# A minibinder for a Bacteroidota GHMP kinase N-terminal domain-containing protein

Target sequence: MNSKLLLFGEYGLMLDAMALSVPFERFSGYLDFDRDQFHAESTAEIRKFYEHLKTGAESAKLHFPFKLEILKADIERGLFFNSNIPQQYGLGSSGALVAALFSWYAAVSVPEEELTPEILKADFSILESFFHGRSSGIDPLISFLNKPLLIDSEKKIQPVQFDLSESALSFALIDTGTTGATGPLVQHFIAQFQIPEFGLAFEKQFIPANNGCIESLLNGNQQNFFLFLEQLIYFQLQHFRRMIPGNFHAVISEALNDQVFIKLLGSGGGGFLLAIAKTSGCLNKWAEKTGTELLEI

Starting binder sequence: SEERRQALIKQLELELLLLKGQITTKKLYIKELKAEIKEIKRKPGDGDEELERKLAQDISNFYTTKVRLKRVKKEYREVAAEKRAAE

Computed backbone of the complex, before any changes:
């Protein structure tokens, strides 16, 4: 099961902004069996998930109940999630695990192509909630479908045709070298939203820029895409300062002079930043100039 | 299970706070959009179809947000009652 990148829609997805998320093949995980007990923590995590399935009232709401006896037997054989997905980097590690468990153990009576995103999201929301309380179900859905997903302003989810590796634009990741704590940053965002001036800036600046980026990117309108992207980056530098690691404020601002557009990827505070330019040559020239290591997508 | 309930209560409280802020903001923004549309229509020429479409969408989103607020309030009360019964 692949990890995910939330290319656009960070924080706005909690509200009525559009979002675009893609599968990310560089980091993935799969279920396997731990014969030597090197992965006991992963097996224990899956055992906790099993106990929630067995005893939880929410399990009765699943469209596709799990094959609990098979799952139990496999846990006793050392079932674990073999993953290289960095945790706390906003890549959807728990989502990939939920998708893998659903793939192996859900009692699905229909072909995969007949599983609607709504039905799957509803079950994934319940299943992922066993790991961290409340879930939209979007991350497991992306990992399970292994397709780019557009979330519109009414929260409808549509698979879309979009491939980062075939884009005319160049995308790369910048590792900030730190992990971010999502909880405190989300609380900070909610507190900012209680201030009317921030709320209005969000409606007037963030939403049009974010949605304009998504629409322009999917329609192939590069000129409009970079106009909206610059507006989005200015919003982040002005209003999402706490979400940007302190040593990257100047990096992001100065990169604009080289036509390199760096934005938050997910909640921020650490993990990866997303770098975008018209060409890989532009990104590589900037990276060499600044001594920045890029993870090309 | 008690630890999971406590975490869920905290998450619901944060969501309620966010939705209340969003409702306040959308009231202000809808008022601004209505004033802008009214001003454009006073001038000779056509109205702004895109701005009116934006207003209709934001009004729709406002009512959708109010429905979400009611649902989250109900869920919060139910979970809080379960926590008290377990104590």
């Amino acid at each position: 099961m692949n990890s995910k990148l939330l290319l656009f829609g960070e924080y706005g997805l909690m509200l009525d902004a559009m979002a675009l998320s893609v599968p990310f093949e560089r980091f993935s995980g799969y279920l396997d069996f731990d014969r030597d007990q090197f992965h006991a923590e992963s097996t224990a995590e899956i055992r906790k998930f099993y106990e929630h399935l067995k005893t939880g009232a929410e399990s009765a709401k699943l469209h596709f109940p799990f094959k609990l006896e098979i799952l139990k037997a496999d846990i006793e054989r050392g079932l674990f999630f073999n993953s290289n997905i960095p945790q706390q980097y906003g890549l959807g590690s728990s989502g990939a695990l939920v998708a893998a468990l659903f793939s192996w153990y859900a009692a699905v009576s229909v072909p995969e192509e007949e599983l609607t995103p709504e039905i799957l999201k509803a079950d994934f929301s319940i299943l992922e909630s066993f790991f961290h309380g409340r879930s939209s179900g979007i991350d497991p859905l992306i990992s399970f479908l292994n397709k780019p997903l557009l979330i519109d302003s009414e929260k409808k989810i549509q698979p879309v045709q979009f491939d980062l590796s075939e884009s005319a634009l160049s995308f790369a990741l910048i590792d900030t070298g730190t992990t971010g704590a999502t909880g405190p940053l989300v609380q900070h965002f909610i507190a900012q939203f209680q201030i009317p001036e921030f709320g209005l800036a969000f409606e007037k600046q963030f939403i049009p820029a974010n949605n304009g980026c998504i629409e322009s990117l999917l329609n192939g309108n590069q000129q409009n895409f970079f106009l909206f992207l610059e507006q989005l980056i200015y919003f982040q530098l002005q209003h999402f300062r706490r979400m940007i690691p302190g040593n990257f404020h100047a990096v992001i601002s100065e990169a604009l002079n080289d036509q390199v557009f760096i934005k938050l990827l997910g909640s921020g505070g650490g993990g990866f930043l997303l770098a975008i330019a018209k060409t890989s040559g532009c990104l590589n020239k900037w990276a060499e100039k600044t001594g920045t290591e890029l993870l090309e997508i | 299970s008690e630890e999971r309930r406590q975490a869920l209560i905290k998450q619901l409280e944060l969501e309620l706070l966010l939705l209340k802020g969003q409702i306040t903001t959308k009231k202000l923004y809808i008022k601004e959009l209505k004033a802008e549309i009214k001003e454009i229509k006073r001038k000779p020429g056509d109205g702004d179809e895109e701005l009116e479409r934006k207003l209709a969408q934001d009004i729709s989103n406002f009512y959708t947000t109010k429905v979400r607020l009611k649902r989250v309030k109900k869920e919060y009360r139910e979970v809080a009652a379960e926590k008290r019964a377990a104590e």

Every structure and every effect on binding described here is computed, not measured.

## The first helix and the loop beyond it

Would a binder carrying Leu14→Ile outcompete the starting design for the target?

Result: No, it is predicted to lose by a wide margin. In the starting design, Leu14 of the binder's first helix rests against the target's Gln187 and Ile190. With isoleucine, the complex cannot be modelled reliably. Isoleucine is just as hydrophobic but branches closer to the backbone, which may suit both the helix and this surface less well. The starting design remains the incumbent, the best so far.

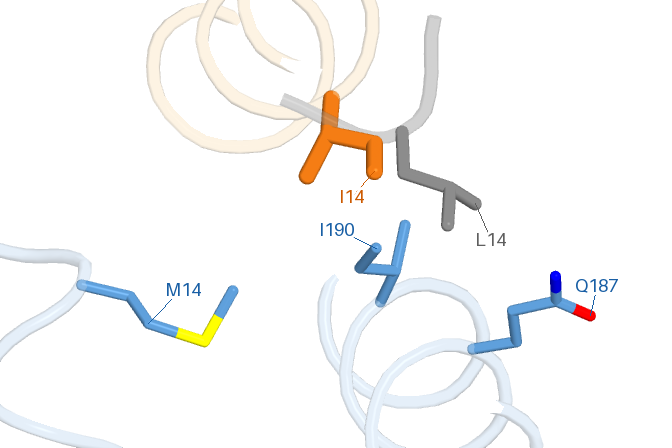
Leu14→Ile beside the target's Met14, Gln187 and Ile190, with the old side chain gray, the new one orange and target residues blue. In every panel, a dashed line is a polar contact in that particular model; some don't hold up in repeat predictions, and the text doesn't count them.

Say we engineer Lys43→Glu into the binder. Gain, loss, or no real change in binding?

Result: No real change is predicted. Position 43 lies in a loop, where neither side chain keeps a contact with the target, so the reversed charge probably goes unfelt. The binder's Leu12 slips off the target's Arg134 at no evident cost. The incumbent stays.

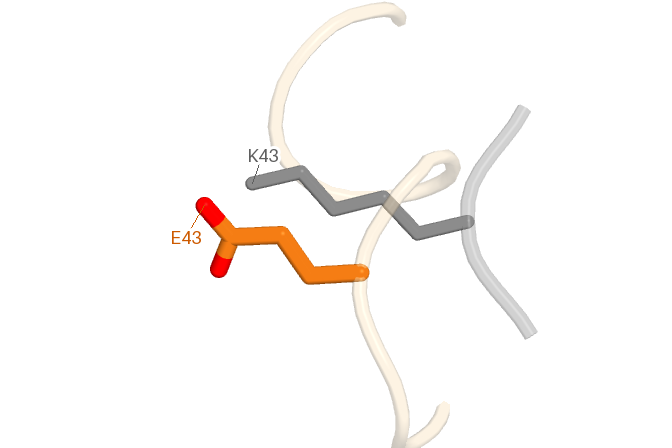
Lys43→Glu, with no target residue near enough to draw.

After Gly21→Ala, does the binder attach better than before?

Result: Yes, it is predicted to attach better. Gly21, in the first helix, only grazes the target's Phe193 and Gln194, whereas alanine settles against Phe193. Its methyl group probably fills a small gap, and alanine also favors a helix more than glycine does. Elsewhere, the binder's Leu18 reaches the target's Phe189, its Asp58 leaves the like-charged target Glu203, and its Asn61 lets go of the target's Asp16. This candidate becomes the incumbent.

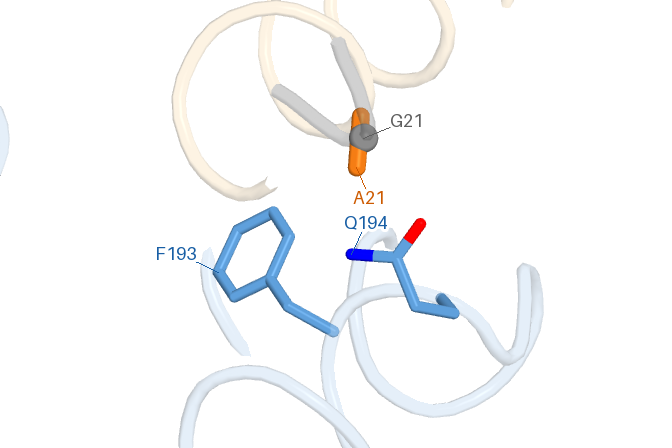
Gly21→Ala beside the target's Phe193 and Gln194.

Would the Glu36→Asp candidate outcompete the incumbent?

Result: Plausibly not; the predictions are evenly matched. The mutation shortens an acidic side chain farther along the first helix, and neither version holds on to the target. Glu36 is kept.

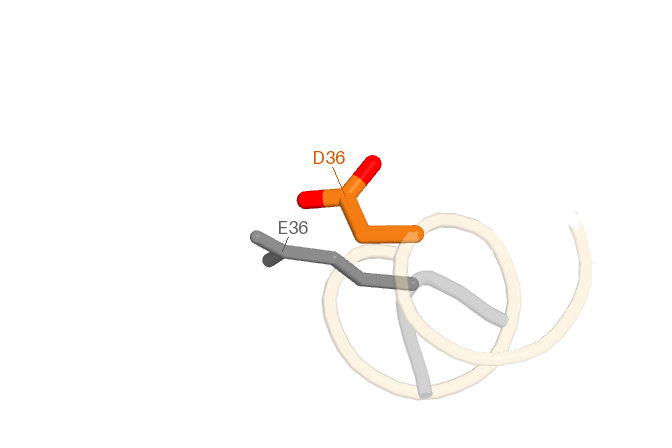
Glu36→Asp, with no target residue within drawing range.

## Around the target's Asp16 and Arg134

Suppose we introduce Leu12→Lys, Gln22→Arg and Ile40→Val together. Does binding rise, fall or hold steady?

Result: It rises, by prediction. All three positions are in the first helix. Gln22 lies against the target's Leu15 and Phe193 and hydrogen-bonds to its Asp16 and Glu203. Arginine keeps the nonpolar contacts and replaces those hydrogen bonds with a salt bridge to Asp16, which the binder's Arg68 now touches too. Lys12 gives up leucine's contact with the target's Arg134, and position 40 stays clear of the interface.

A positive charge beside an acidic patch is an attractive explanation, but this candidate cannot assign credit to any one mutation. All three pass into the new incumbent.

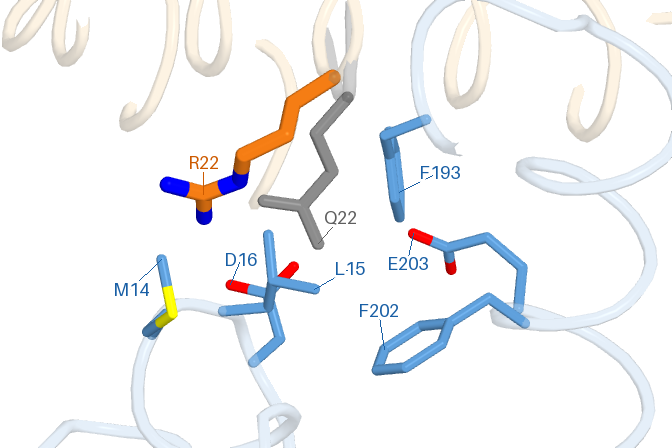
Gln22→Arg among the target's Met14, Leu15, Asp16, Phe193 and Glu203.

With Gln11→Arg and Arg68→Ser, does the binder hold the target more tightly?

Result: No, the expected grip is about as before. Like Gln11, Arg11 leans on the target's Arg134, and it adds a salt bridge to the target's Glu58 and a hydrogen bond to the backbone of its Gly133. In the second helix, Ser68 hydrogen-bonds to the target's Asp16, where arginine had rested. The changes may offset each other or may both matter little: new bonds do not guarantee a better design. Neither mutation is kept.

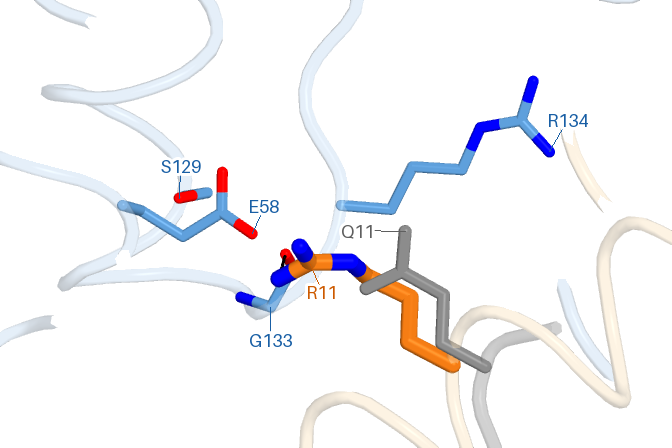
Gln11→Arg near the target's Glu58, Ser129, Gly133 and Arg134.

## Along the target's helical surface

Would a candidate with Leu18→Gly and Arg71→Lys beat the incumbent to the target?

Result: No, it is predicted to fall far behind. The binder's Leu18 nestles among the target's Met14, Ile190 and Phe193, while Arg71, in the second helix, only brushes the target's Glu154. The candidate yields no dependable binding arrangement. Glycine would empty a hydrophobic site and loosen the first helix, making it the likelier cause, though it is not tested alone. Both mutations are dropped.

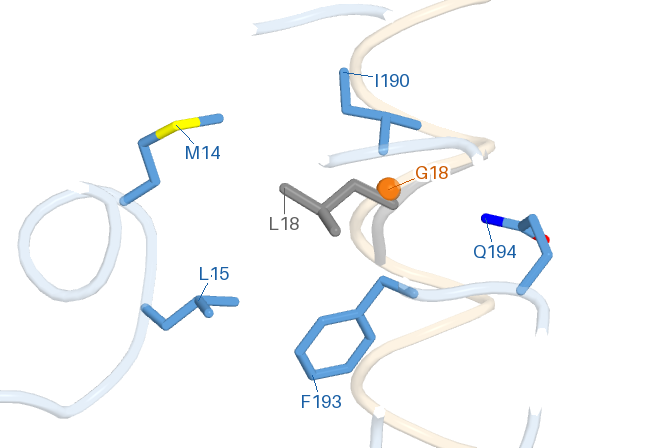
Leu18→Gly, laid onto the incumbent's pose, with the target's Met14, Leu15, Ile190, Phe193 and Gln194.

Say we put Glu32→Pro into the first helix. Gain, loss, or no real change?

Result: A large predicted loss. The binder's Glu32 forms a salt bridge with the target's Lys204, and proline makes no lasting contact. Proline also lacks the backbone hydrogen that helical bonding needs, so the loss could reflect a distorted helix as well as the missing charge. The incumbent stands.

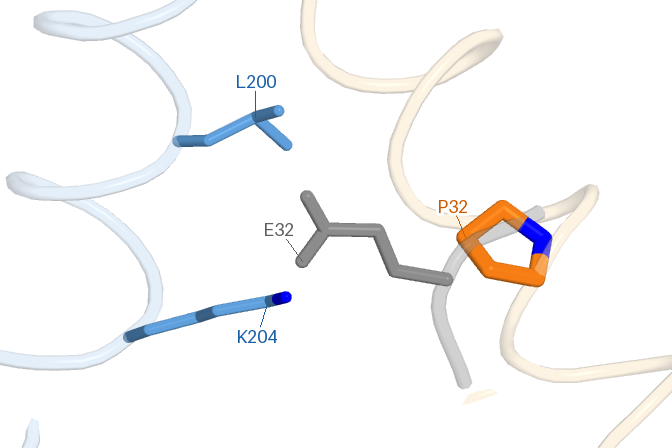
Glu32→Pro near the target's Leu200 and Lys204.

## Where the binder meets the target's loops

After Lys12→Leu and Arg68→His, is the binder's attachment stronger?

Result: Yes, it is modelled as stronger. Lys12 has no settled partner, whereas the restored leucine lies against the target's Arg134, whose long side chain offers some nonpolar surface. His68 keeps arginine's contact with the target's Asp16 and adds a hydrogen bond to its Glu154. Nearby, the binder's Arg71 gains a salt bridge to Asp16 and a hydrogen bond to the backbone of the target's Ser153. The binder's Tyr29 also reaches the target's Leu200.

The compact histidine may leave Arg71 room to engage, although the two mutations' contributions cannot be separated. Both are carried forward in the new incumbent.

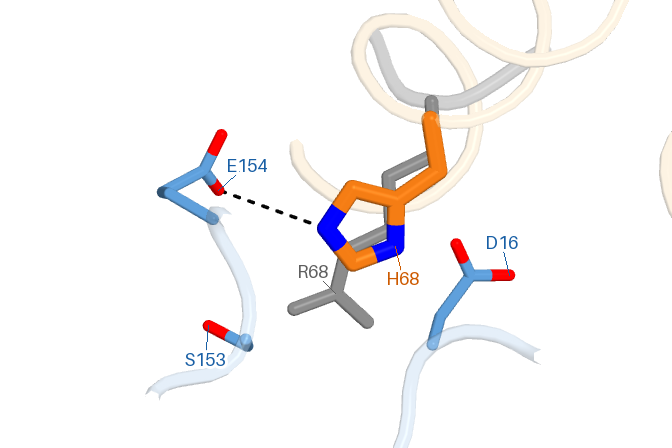
Arg68→His beside the target's Asp16, Ser153 and Glu154.

Would Leu8→Ile, Leu17→Lys and Arg22→Gln together outcompete this incumbent?

Result: No, the candidate is expected to lose. Ile8 touches the target's Gly133, where leucine had no stable contact. Lys17 still rests on the target's Ile190 and Gln194 but lacks the backbone hydrogen bond that Leu17 makes to Gln194. Gln22 trades arginine's salt bridge with the target's Asp16, and its bond to the target's Met14 backbone, for hydrogen bonds to Asp16 and Glu203. Weaker charge pairing and a charged residue beside Ile190 could each contribute. None of these mutations is retained.

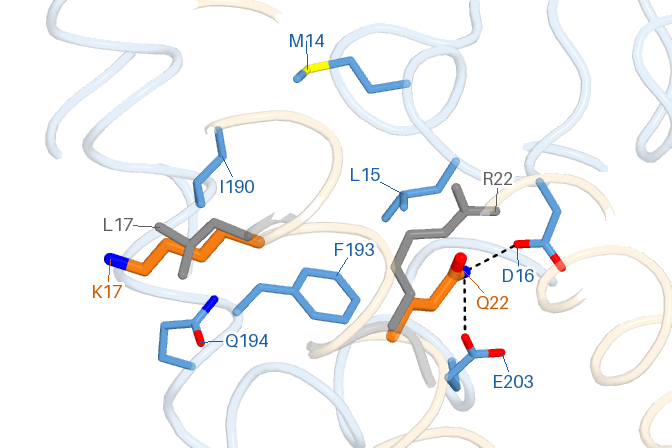
Arg22→Gln and Leu17→Lys with the target's Met14, Leu15, Asp16, Ile190, Phe193, Gln194 and Glu203.

## The binding face of the first helix

Say we combine Arg4→Met, Leu17→Tyr and Ala21→Glu. What happens to binding?

Result: A heavy loss is predicted. In the incumbent, Arg4 hydrogen-bonds to the target's His52, Leu17 covers its Ile190 and Gln194, and Ala21 fits against its Phe193 and Gln194. The candidate cannot be placed on the target with confidence. Methionine is a poor hydrogen-bond partner, tyrosine adds bulk, and glutamate brings charge to a snug site, so any of them might be responsible. The incumbent is unchanged.

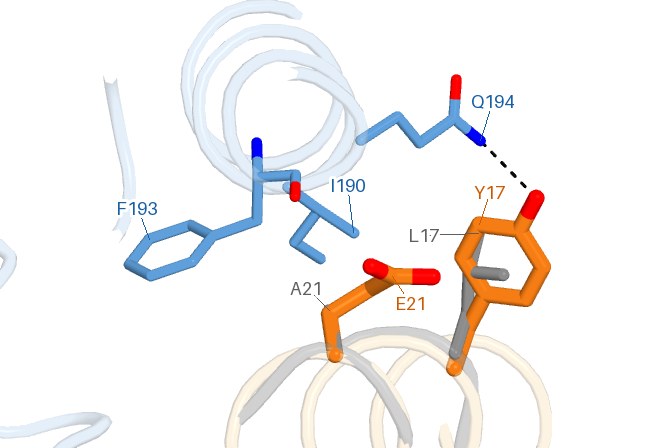
Leu17→Tyr and Ala21→Glu by the target's Ile190, Phe193 and Gln194.

Does Leu12→Ile make the binder attach better?

Result: No, its computed attachment is much the same. Both side chains lie against the target's Arg134, and the binder's Leu8 and Gln11 pick up contacts with Arg134 and Gly133, respectively. Position 12 seems less particular about shape than position 14, where the same swap is costly. Leu12 stays.

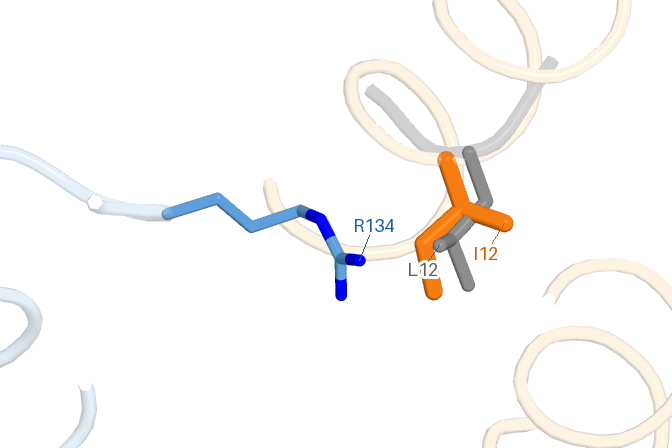
Leu12→Ile next to the target's Arg134.

Would a candidate bearing Leu12→Tyr, Glu15→Trp and Lys26→Tyr win against the incumbent?

Result: No, it is predicted to lose badly. The binder's Leu12 and Glu15 both touch the target's Arg134, Glu15 through a salt bridge, while Lys26 pairs with the target's Asp16 and Glu203. No trustworthy complex emerges with the aromatic replacements. They remove complementary charges at separate sites and may crowd the surface, though the blame cannot be divided. All are discarded.

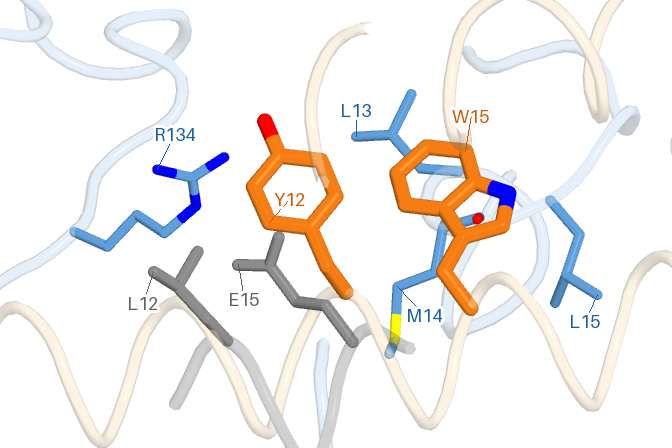
Glu15→Trp and Leu12→Tyr, laid onto the incumbent's pose, near the target's Leu13, Met14, Leu15 and Arg134.

Suppose we make Leu17→Lys and Ala21→Gly. Is binding improved, weakened or unchanged?

Result: It is greatly weakened in the prediction. Here Lys17 preserves leucine's contacts with the target's Ile190 and Gln194, including the backbone hydrogen bond. Gly21, however, scarcely reaches the target's Phe193 and Gln194, and the binder's Asp58 again approaches the like-charged target Glu203. This fits the earlier benefit of alanine alone, although lysine may add to the cost. Neither mutation is adopted.

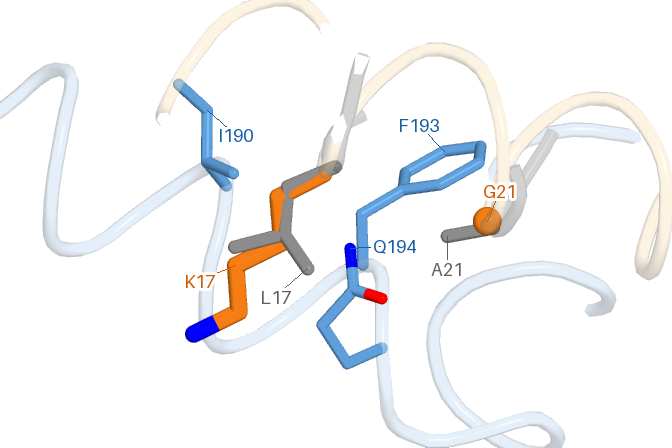
Leu17→Lys and Ala21→Gly beside the target's Ile190, Phe193 and Gln194.

After Lys26→Asn, Leu28→Ile and Glu32→Gln, does the binder attach more firmly?

Result: No, it is expected to attach far less well. In the incumbent, Lys26 pairs with the target's Asp16 and Glu203, Glu32 pairs with its Lys204, and Leu28 only skims its Pro196 and Leu200. The candidate's position on the target is too uncertain to read contacts from. Neutral amides cannot form those salt bridges, a plausible cause, though isoleucine may also play a part. The incumbent is retained.

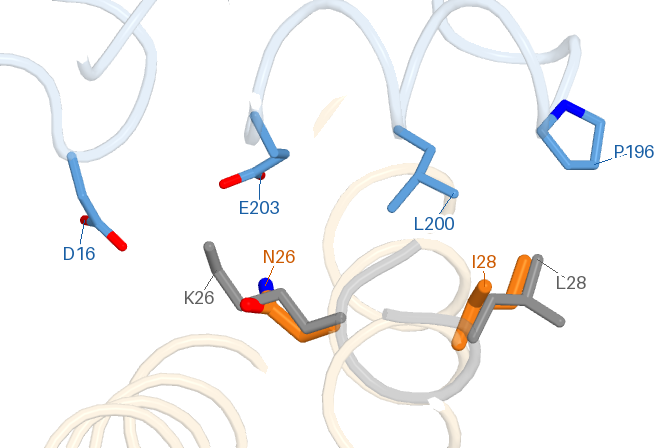
Lys26→Asn and Leu28→Ile near the target's Asp16, Pro196, Leu200 and Glu203.

## What the target wants from a binder

The best design carries Gly21→Ala, Gln22→Arg, Ile40→Val and Arg68→His, with position 12 back at its original leucine. It is predicted to bind far better than the starting design, with a confidently modelled interface.

Final binder sequence: SEERRQALIKQLELELLLLKARITTKKLYIKELKAEIKEVKRKPGDGDEELERKLAQDISNFYTTKVHLKRVKKEYREVAAEKRAAE

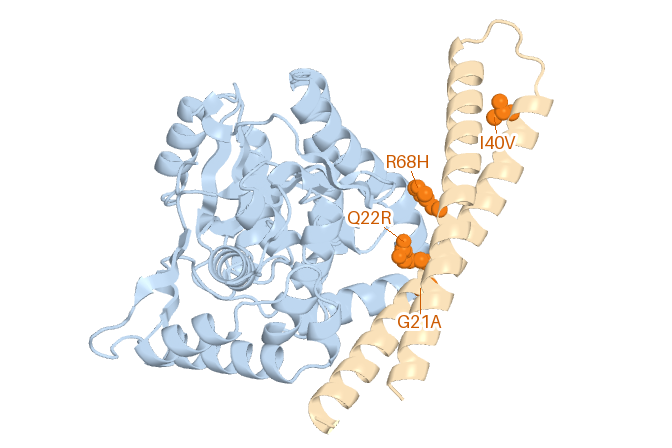
The final complex, with the target pale blue, the binder pale orange and side chains that differ from the start as orange spheres.

The predictions favor a helix that lays aliphatic side chains against the target's Gln187, Ile190, Phe193 and Gln194: leucines at binder positions 14, 17 and 18, and alanine at 21. Positions 14 and 21 have the most direct support, since each is changed alone. The binder's Thr25 and Tyr29 extend this contact to the target's Leu200.

Around that core, they favor complementary polar groups. The binder's Arg22, Lys26, His68 and Arg71 face the acidic patch formed by the target's Asp16, Glu154 and Glu203. The binder's Glu32 meets the target's Lys204, while its Glu15 and Glu82 meet the target's Arg134, beside which either leucine or isoleucine serves at position 12. The mutations tried at positions 36 and 43, away from the interface, make little difference.

The predictions disfavor isoleucine at 14, glycine at 21 and proline at 32. From mutations tried only in combination, they also caution against stripping Leu18, placing bulky or charged residues at 17 and 21, and removing the charges that pair with the target.